# Fitting a nanobody to a bacterial DUF1653 protein

How do you grip a surface where oily and charged side chains lie side by side? Covering methionine and leucine is generally favourable, but covering their charged neighbours strips away water that the binder must replace with suitable partners. That is the problem facing a 120-residue nanobody at this site on a bacterial DUF1653 domain-containing protein.

The target sequence: MIGGTYRHFKGNLYKVLAVAKHSETEARMVVYQKLYGEQDVWVRPYDMFLDMKETPEGFVKRFQLIQEI

The starting nanobody: EVQLVESGGGLVQAGGSLRLSCAASGFILGVVPMDWYRQAPGKQRVVVASILDTGTTQYSNSVKGRFTISRDNAKNTVYLQMNSLKPEDTAVYYCAALASLGGRPVRLYWGQGTQVTVSS

Every structure here is a model, so read each effect on binding as computed rather than measured. Numbering runs sequentially along each chain and follows no antibody scheme.

At the outset, the nanobody's first binding loop, CDR1, pairs Asp35 with target Lys61. CDR2 lies against the target's helical residues Tyr46, Asp47 and Leu50, framework residues cover target Met52 and Phe59, and CDR3 reaches target Met1, Leu65 and Gln67. A script chooses replacements in the nanobody, and each candidate is built from and compared with the incumbent, the best design so far.

## Y59I and S100Q

Where do Y59I and S100Q belong: stronger binder, weaker binder, or no change? Stronger binder, by prediction.

In CDR3, Ser100 hydrogen-bonds to the backbone of target Met1, while the longer Gln100 reaches the backbone of both Met1 and Ile2. Position 59 in CDR2 only grazes the target either way. The added bond is a plausible cause, though the replacements are not tested apart. Both carry forward.

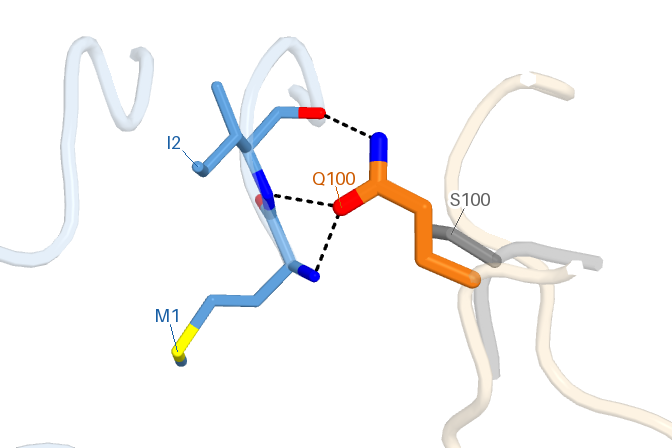
S100Q beside target Met1 and Ile2, with the old side chain gray, the new one orange and target residues blue. These views use one predicted model apiece and draw its polar contacts as dashes; the discussion ignores those that don't recur across predictions.

## D53I and L108M

Would D53I with L108M make a stronger or a weaker candidate? Much weaker, the model suggests.

Asp53 in CDR2 forms a salt bridge with target Arg28 and both touches and hydrogen-bonds to target Tyr46. Isoleucine can supply neither polar interaction. Leu108 bonds to target Gln67 through its backbone, which methionine shares, so suspicion falls mainly on D53I. No reliable bound structure emerges to confirm this.

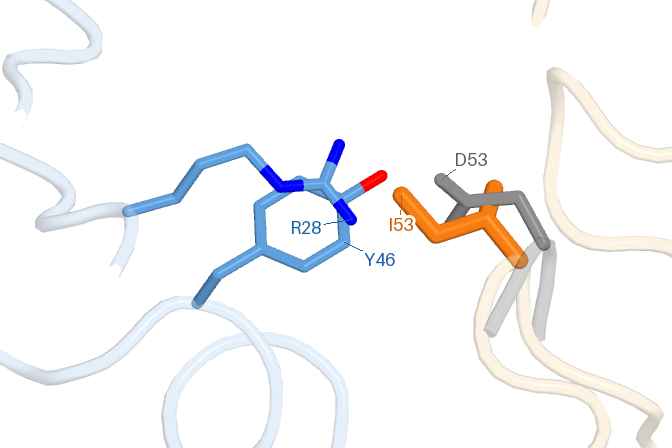
D53I overlaid on the incumbent's pose, near target Arg28 and Tyr46.

## Q58H, Q100Y and R107M

What do Q58H, Q100Y and R107M do to complex formation? It is predicted to be strongly disfavoured.

Gln58 in CDR2 rests against target Asp51 and Met52 and bonds to the latter's backbone. Gln100 bonds to the target's N-terminal backbone, while Arg107 only brushes target Leu65 and Gln67. Rigid rings may fail to reproduce the glutamines' bonds, but the candidate cannot be placed with confidence.

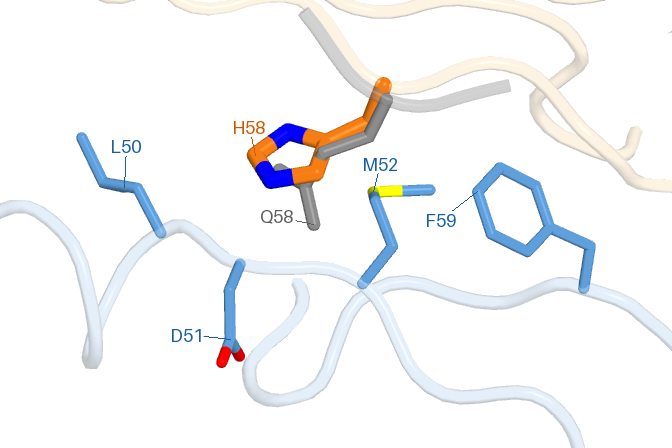
Q58H among target Leu50, Asp51, Met52 and Phe59.

## R107Y

After R107Y, how well does the nanobody bind? Better than before, according to the model.

Where Arg107 skims the surface, Tyr107 in CDR3 settles against target Gln67, perhaps because a flat ring suits packing better than a flexible, charged chain. Elsewhere, Val47 gains a backbone hydrogen bond with target Phe59, and Asp35 and Leu52 add packing, while Asn61 releases target Glu54. This becomes the incumbent.

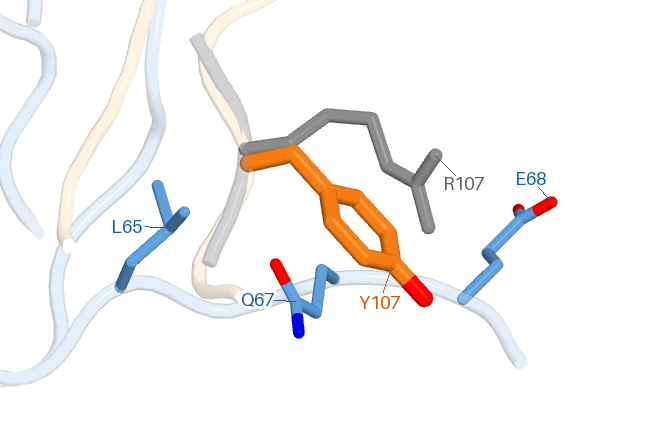
R107Y beside target Leu65, Gln67 and Glu68.

## L98M and L108Y

Do L98M and L108Y give a stronger binder, a weaker binder, or no change? A weaker binder is predicted.

Met98 keeps leucine's contact with target Leu65 and adds target Met1 and Tyr6. Tyr108 keeps the backbone bond and also touches and hydrogen-bonds to target Lys61. However, Asp35 loses its packing against that lysine, and Tyr37 its bond to target Gln64. The new CDR3 contacts may displace more useful ones.

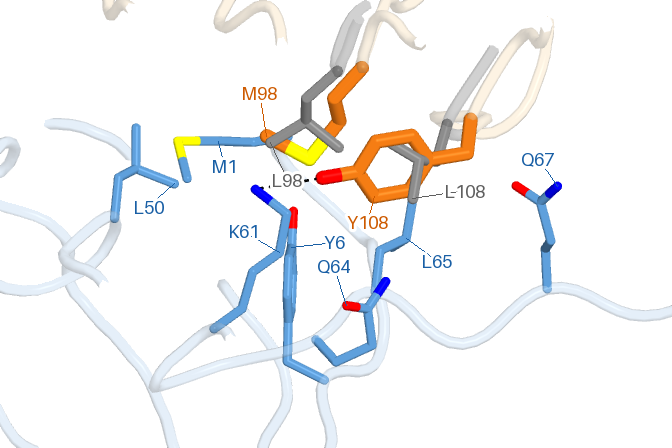
L98M and L108Y with target Met1, Tyr6, Lys61 and Leu65.

## I59Y, L98W and Y107S

Is a candidate with I59Y, L98W and Y107S stronger or weaker? Far weaker, it seems from the prediction.

No dependable complex appears. Tryptophan may be too bulky for the place of Leu98 against target Leu65, and serine too small to replace Tyr107 against target Gln67. Ile59, which merely skirts target Met52, has less to lose.

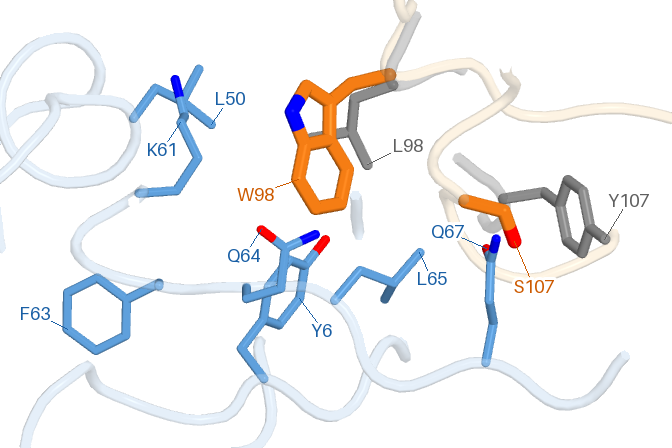
L98W and Y107S overlaid on the incumbent's pose, near target Tyr6, Leu65 and Gln67.

## V106P

How does V106P affect complex formation? It is predicted to be disfavoured.

Pro106 keeps valine's contacts with target Met1 and Leu65 and adds target Gly4. Yet Pro33 leaves target Leu50, Asp35 loses packing against target Lys61, and Val47 loses its backbone bond to target Phe59. Proline restricts the backbone, so in this incumbent it may shift how the whole nanobody sits.

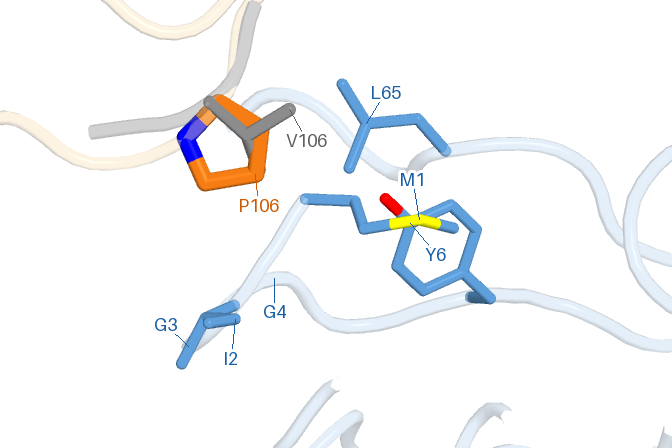
V106P beside target Met1, Gly4 and Leu65.

## D35T

How well does the nanobody bind after D35T? Far less well, by prediction.

Asp35 lies against target Lys61 and forms a salt bridge with it. Threonine is similar in size but branched and neutral, and the model finds no convincing way to dock it. As the only replacement here, it points directly to Asp35, and probably its charge, as an anchor.

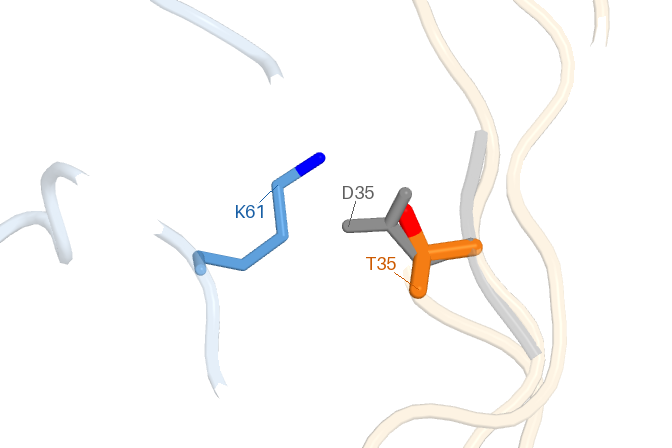
D35T overlaid on the incumbent's pose, next to target Lys61.

## P105K and L108E

Which bin takes P105K with L108E: stronger, weaker, or unchanged? Weaker, as modelled.

Glu108 gains a salt bridge with target Lys61 and a hydrogen bond to target Gln64, but drops the backbone bond to target Gln67. Meanwhile Asp35 loses packing against that lysine and Tyr37 its bond to Gln64, suggesting competition for partners already served. Position 105 goes from no lasting contact to brushing target Glu68.

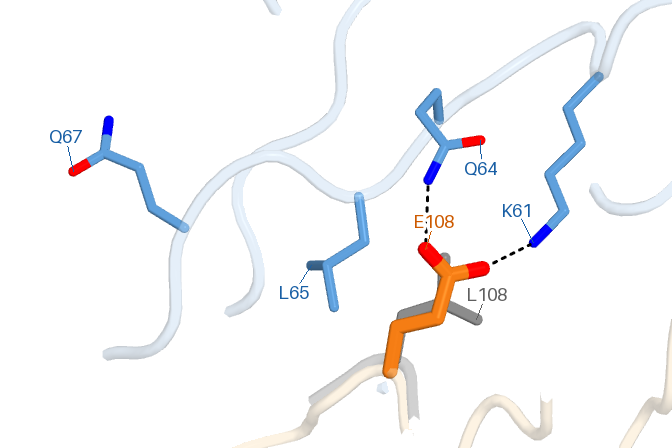
L108E with target Lys61, Gln64, Leu65 and Gln67.

## A99V and V106P

Would A99V with V106P be a stronger or a weaker candidate? Weaker, the prediction suggests.

Neither alanine nor valine at 99 holds a contact with the target. Pro106 touches target Gly4 and Leu65 but gives up valine's contact with target Met1. The losses at Pro33, Asp35 and Val47 seen with V106P alone recur, so A99V offers no evident rescue.

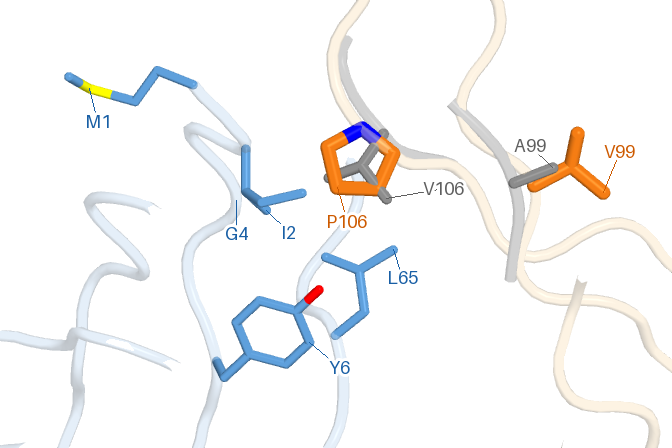
A99V and V106P near target Met1, Gly4 and Leu65.

## Q58K

What do you expect of complex formation with Q58K? It is predicted to be heavily disfavoured.

Gln58 lies against target Met52 and hydrogen-bonds to its backbone. Lysine exchanges the neutral amide for a longer, charged side chain, and no trustworthy pose results. This spot appears to need glutamine's particular reach and bonding geometry.

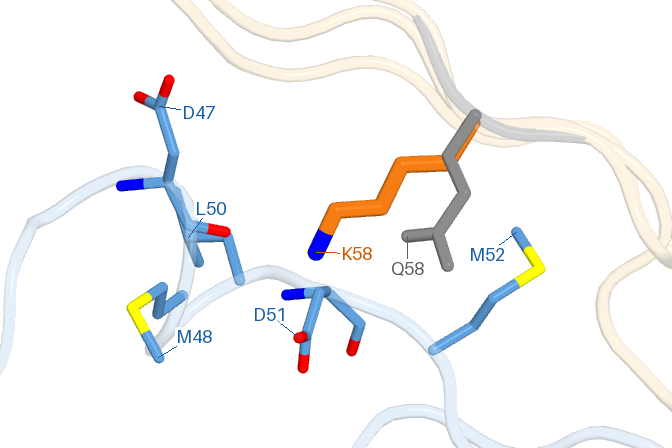
Q58K overlaid on the incumbent's pose, near target Asp47, Asp51 and Met52.

## T57I, I59Y and V106P

After T57I, I59Y and V106P, how well does the nanobody bind? It is expected to bind better than before.

Pro106 again adds target Gly4 to its contacts with Met1 and Leu65. Position 57 makes no lasting contact either way, and the restored Tyr59 only grazes target Met52 and Phe59. Nearby, Thr54 gains packing against target Tyr46 and a hydrogen bond to target Asp47, and Ser50 meets target Met52, although Leu52 leaves target Tyr46 and Val47 loses its backbone bond.

Since V106P alone fares worse, the CDR2 replacements presumably tip the balance, perhaps by reseating their loop. All three enter the new incumbent.

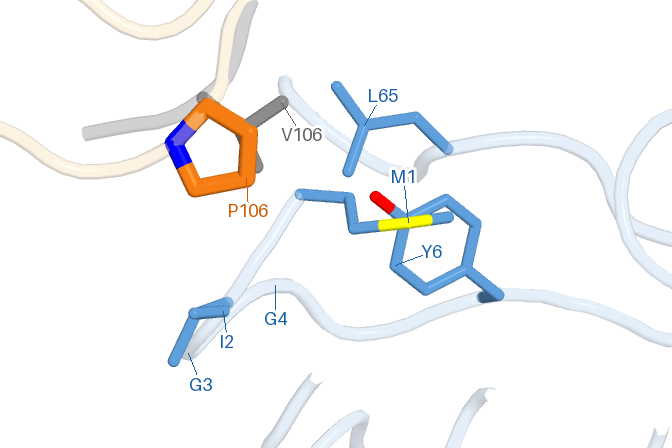
V106P with target Met1, Gly4, Tyr6 and Leu65.

## D35T and Q58R

How would you sort D35T with Q58R: stronger, weaker, or no change? Much weaker, by prediction.

The model cannot settle on a complex. Threonine removes the charge facing target Lys61, already costly alone. Arginine replaces the amide bonded to the backbone of target Met52 and may share lysine's difficulty there, though its own effect is not isolated.

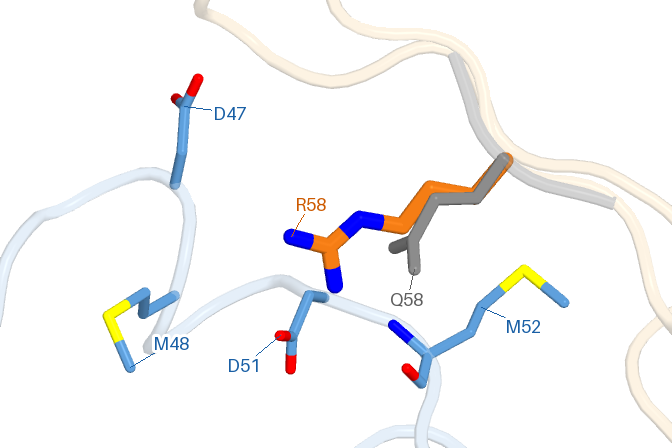
Q58R overlaid on the incumbent's pose, near target Asp47, Asp51 and Met52.

## D35W and L98I

Do D35W and L98I make the candidate stronger or weaker? Far weaker, the model indicates.

Tryptophan puts a large neutral ring where Asp35 pairs with target Lys61. Isoleucine keeps the oily character of Leu98, which faces target Leu65, but branches earlier. The lost salt bridge is the likelier cause, though there is no reliable pose to inspect.

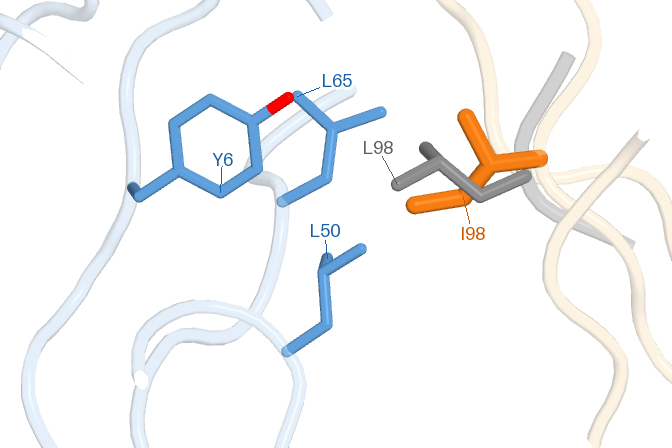
L98I overlaid on the incumbent's pose, near target Tyr6, Leu50 and Leu65.

## D35A, L98Q and Y107I

What happens to complex formation with D35A, L98Q and Y107I? It is predicted to be sharply disfavoured.

Alanine cannot pair with target Lys61, glutamine brings a polar group to target Leu65, and isoleucine removes the ring against target Gln67. The docking becomes uncertain, and any of the three could contribute.

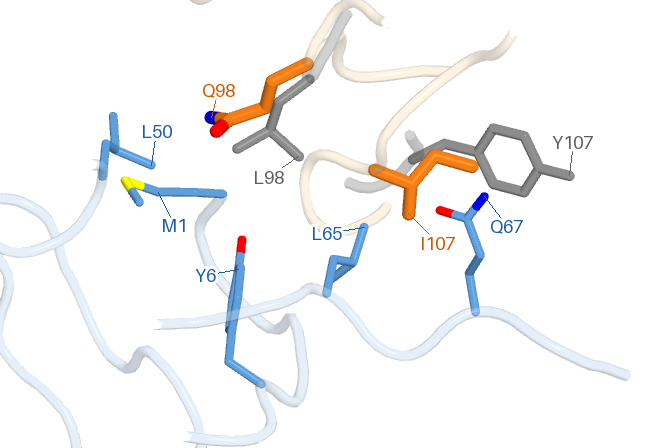
L98Q and Y107I overlaid on the incumbent's pose, near target Leu65 and Gln67.

## D35P, L98D and Y107D

With D35P, L98D and Y107D, how well does the nanobody bind? Much less well, as computed.

Proline removes the acid that meets target Lys61. The new aspartates replace side chains lying against target Leu65 and Gln67, where burying a charge is probably expensive. No credible complex emerges, so acids at these positions do not seem to stand in for Asp35.

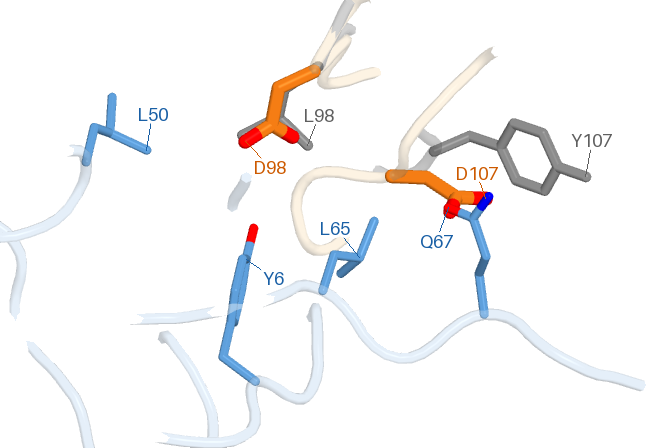
L98D and Y107D overlaid on the incumbent's pose, near target Leu65 and Gln67.

## D35E, L52E and L108Y

Where do D35E, L52E and L108Y fall: stronger, weaker, or unchanged? Far weaker, by prediction.

Glu35 retains the charge for target Lys61 but adds length. Glu52 puts an acid where leucine covers target Asp47 and Leu50, inviting repulsion. Tyr108 could keep the backbone bond to target Gln67. With the pose unresolved, we cannot tell whether glutamate alone would serve at 35.

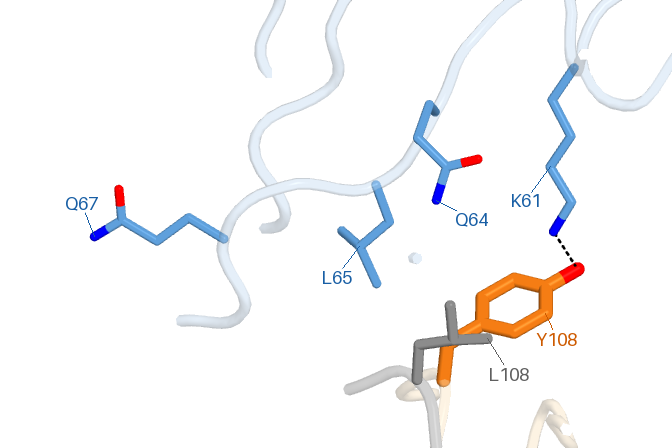
L108Y beside target Lys61, Gln64, Leu65 and Gln67.

## Q58K on the present incumbent

Would Q58K be a stronger or a weaker candidate now that Ile57 and Tyr59 flank it? Much weaker again, the model suggests.

This time the contacts can be read. Lys58 still touches target Met52 but loses glutamine's bond to that residue's backbone and its packing against target Asp51. Asn61 also loses a hydrogen bond to target Glu54. A nearby acid is apparently not enough to make lysine welcome.

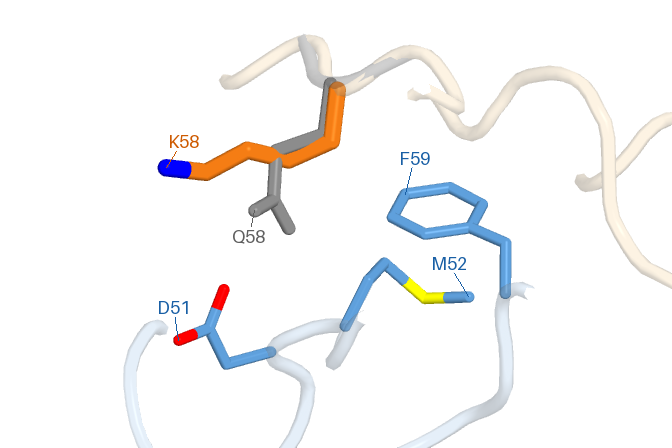
Q58K with target Asp51, Met52 and Phe59.

## V32A

After V32A, how well does the nanobody bind? About as well as before, by prediction.

Neither valine nor alanine at this CDR1 position keeps a contact with the target, so trimming the side chain plausibly costs and gains little. The incumbent stays, with Val32.

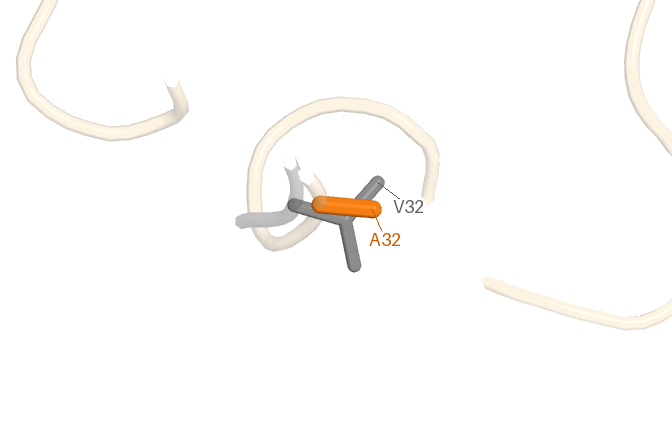
V32A, with no target residue close enough to draw.

## What this target wants from a binder

The best design comes from the T57I, I59Y and V106P candidate and is predicted to bind far better than the start. Because position 59 returns to tyrosine, its net replacements are T57I, S100Q, V106P and R107Y.

Its sequence: EVQLVESGGGLVQAGGSLRLSCAASGFILGVVPMDWYRQAPGKQRVVVASILDTGTIQYSNSVKGRFTISRDNAKNTVYLQMNSLKPEDTAVYYCAALAQLGGRPPYLYWGQGTQVTVSS

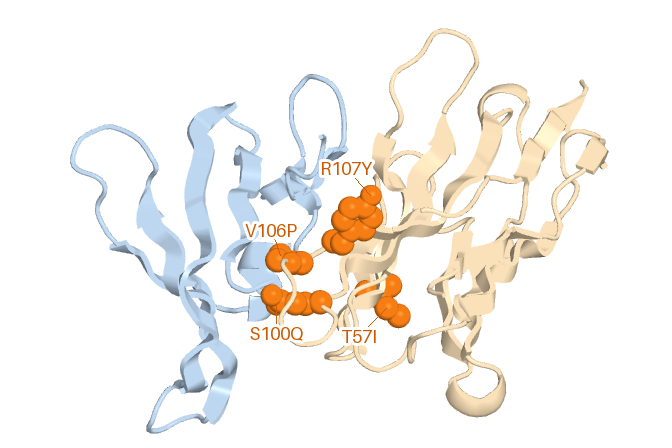
The final complex, with the target pale blue, the nanobody pale orange and side chains that differ from the start as orange spheres.

The predictions favour precisely placed polar partners. The clearest are aspartate at 35 for target Lys61 and glutamine at 58 for the backbone of target Met52, each supported by a single replacement. Aspartate at 53 for target Arg28 and Tyr46, and glutamine at 100 for the target's N-terminal backbone, also appear useful, though they are tested only in combinations. Small hydroxyl side chains at 54 and 56 serve target Asp47.

Around these bonds, the models favour moderately sized nonpolar side chains: Val47 against target Met52 and Phe59, Leu52 against target Leu50, and Leu98 against target Leu65. Tyrosine suits 107, against target Gln67. Proline at 106 belongs to an improved design only alongside Ile57 and Tyr59.

The predictions argue against removing the anchoring acids, putting positive charge at 58, or bringing charges onto the oily contacts. They also caution against chasing extra contacts at 98 and 108, where new interactions come with losses at target Lys61 and Gln64, which already have partners.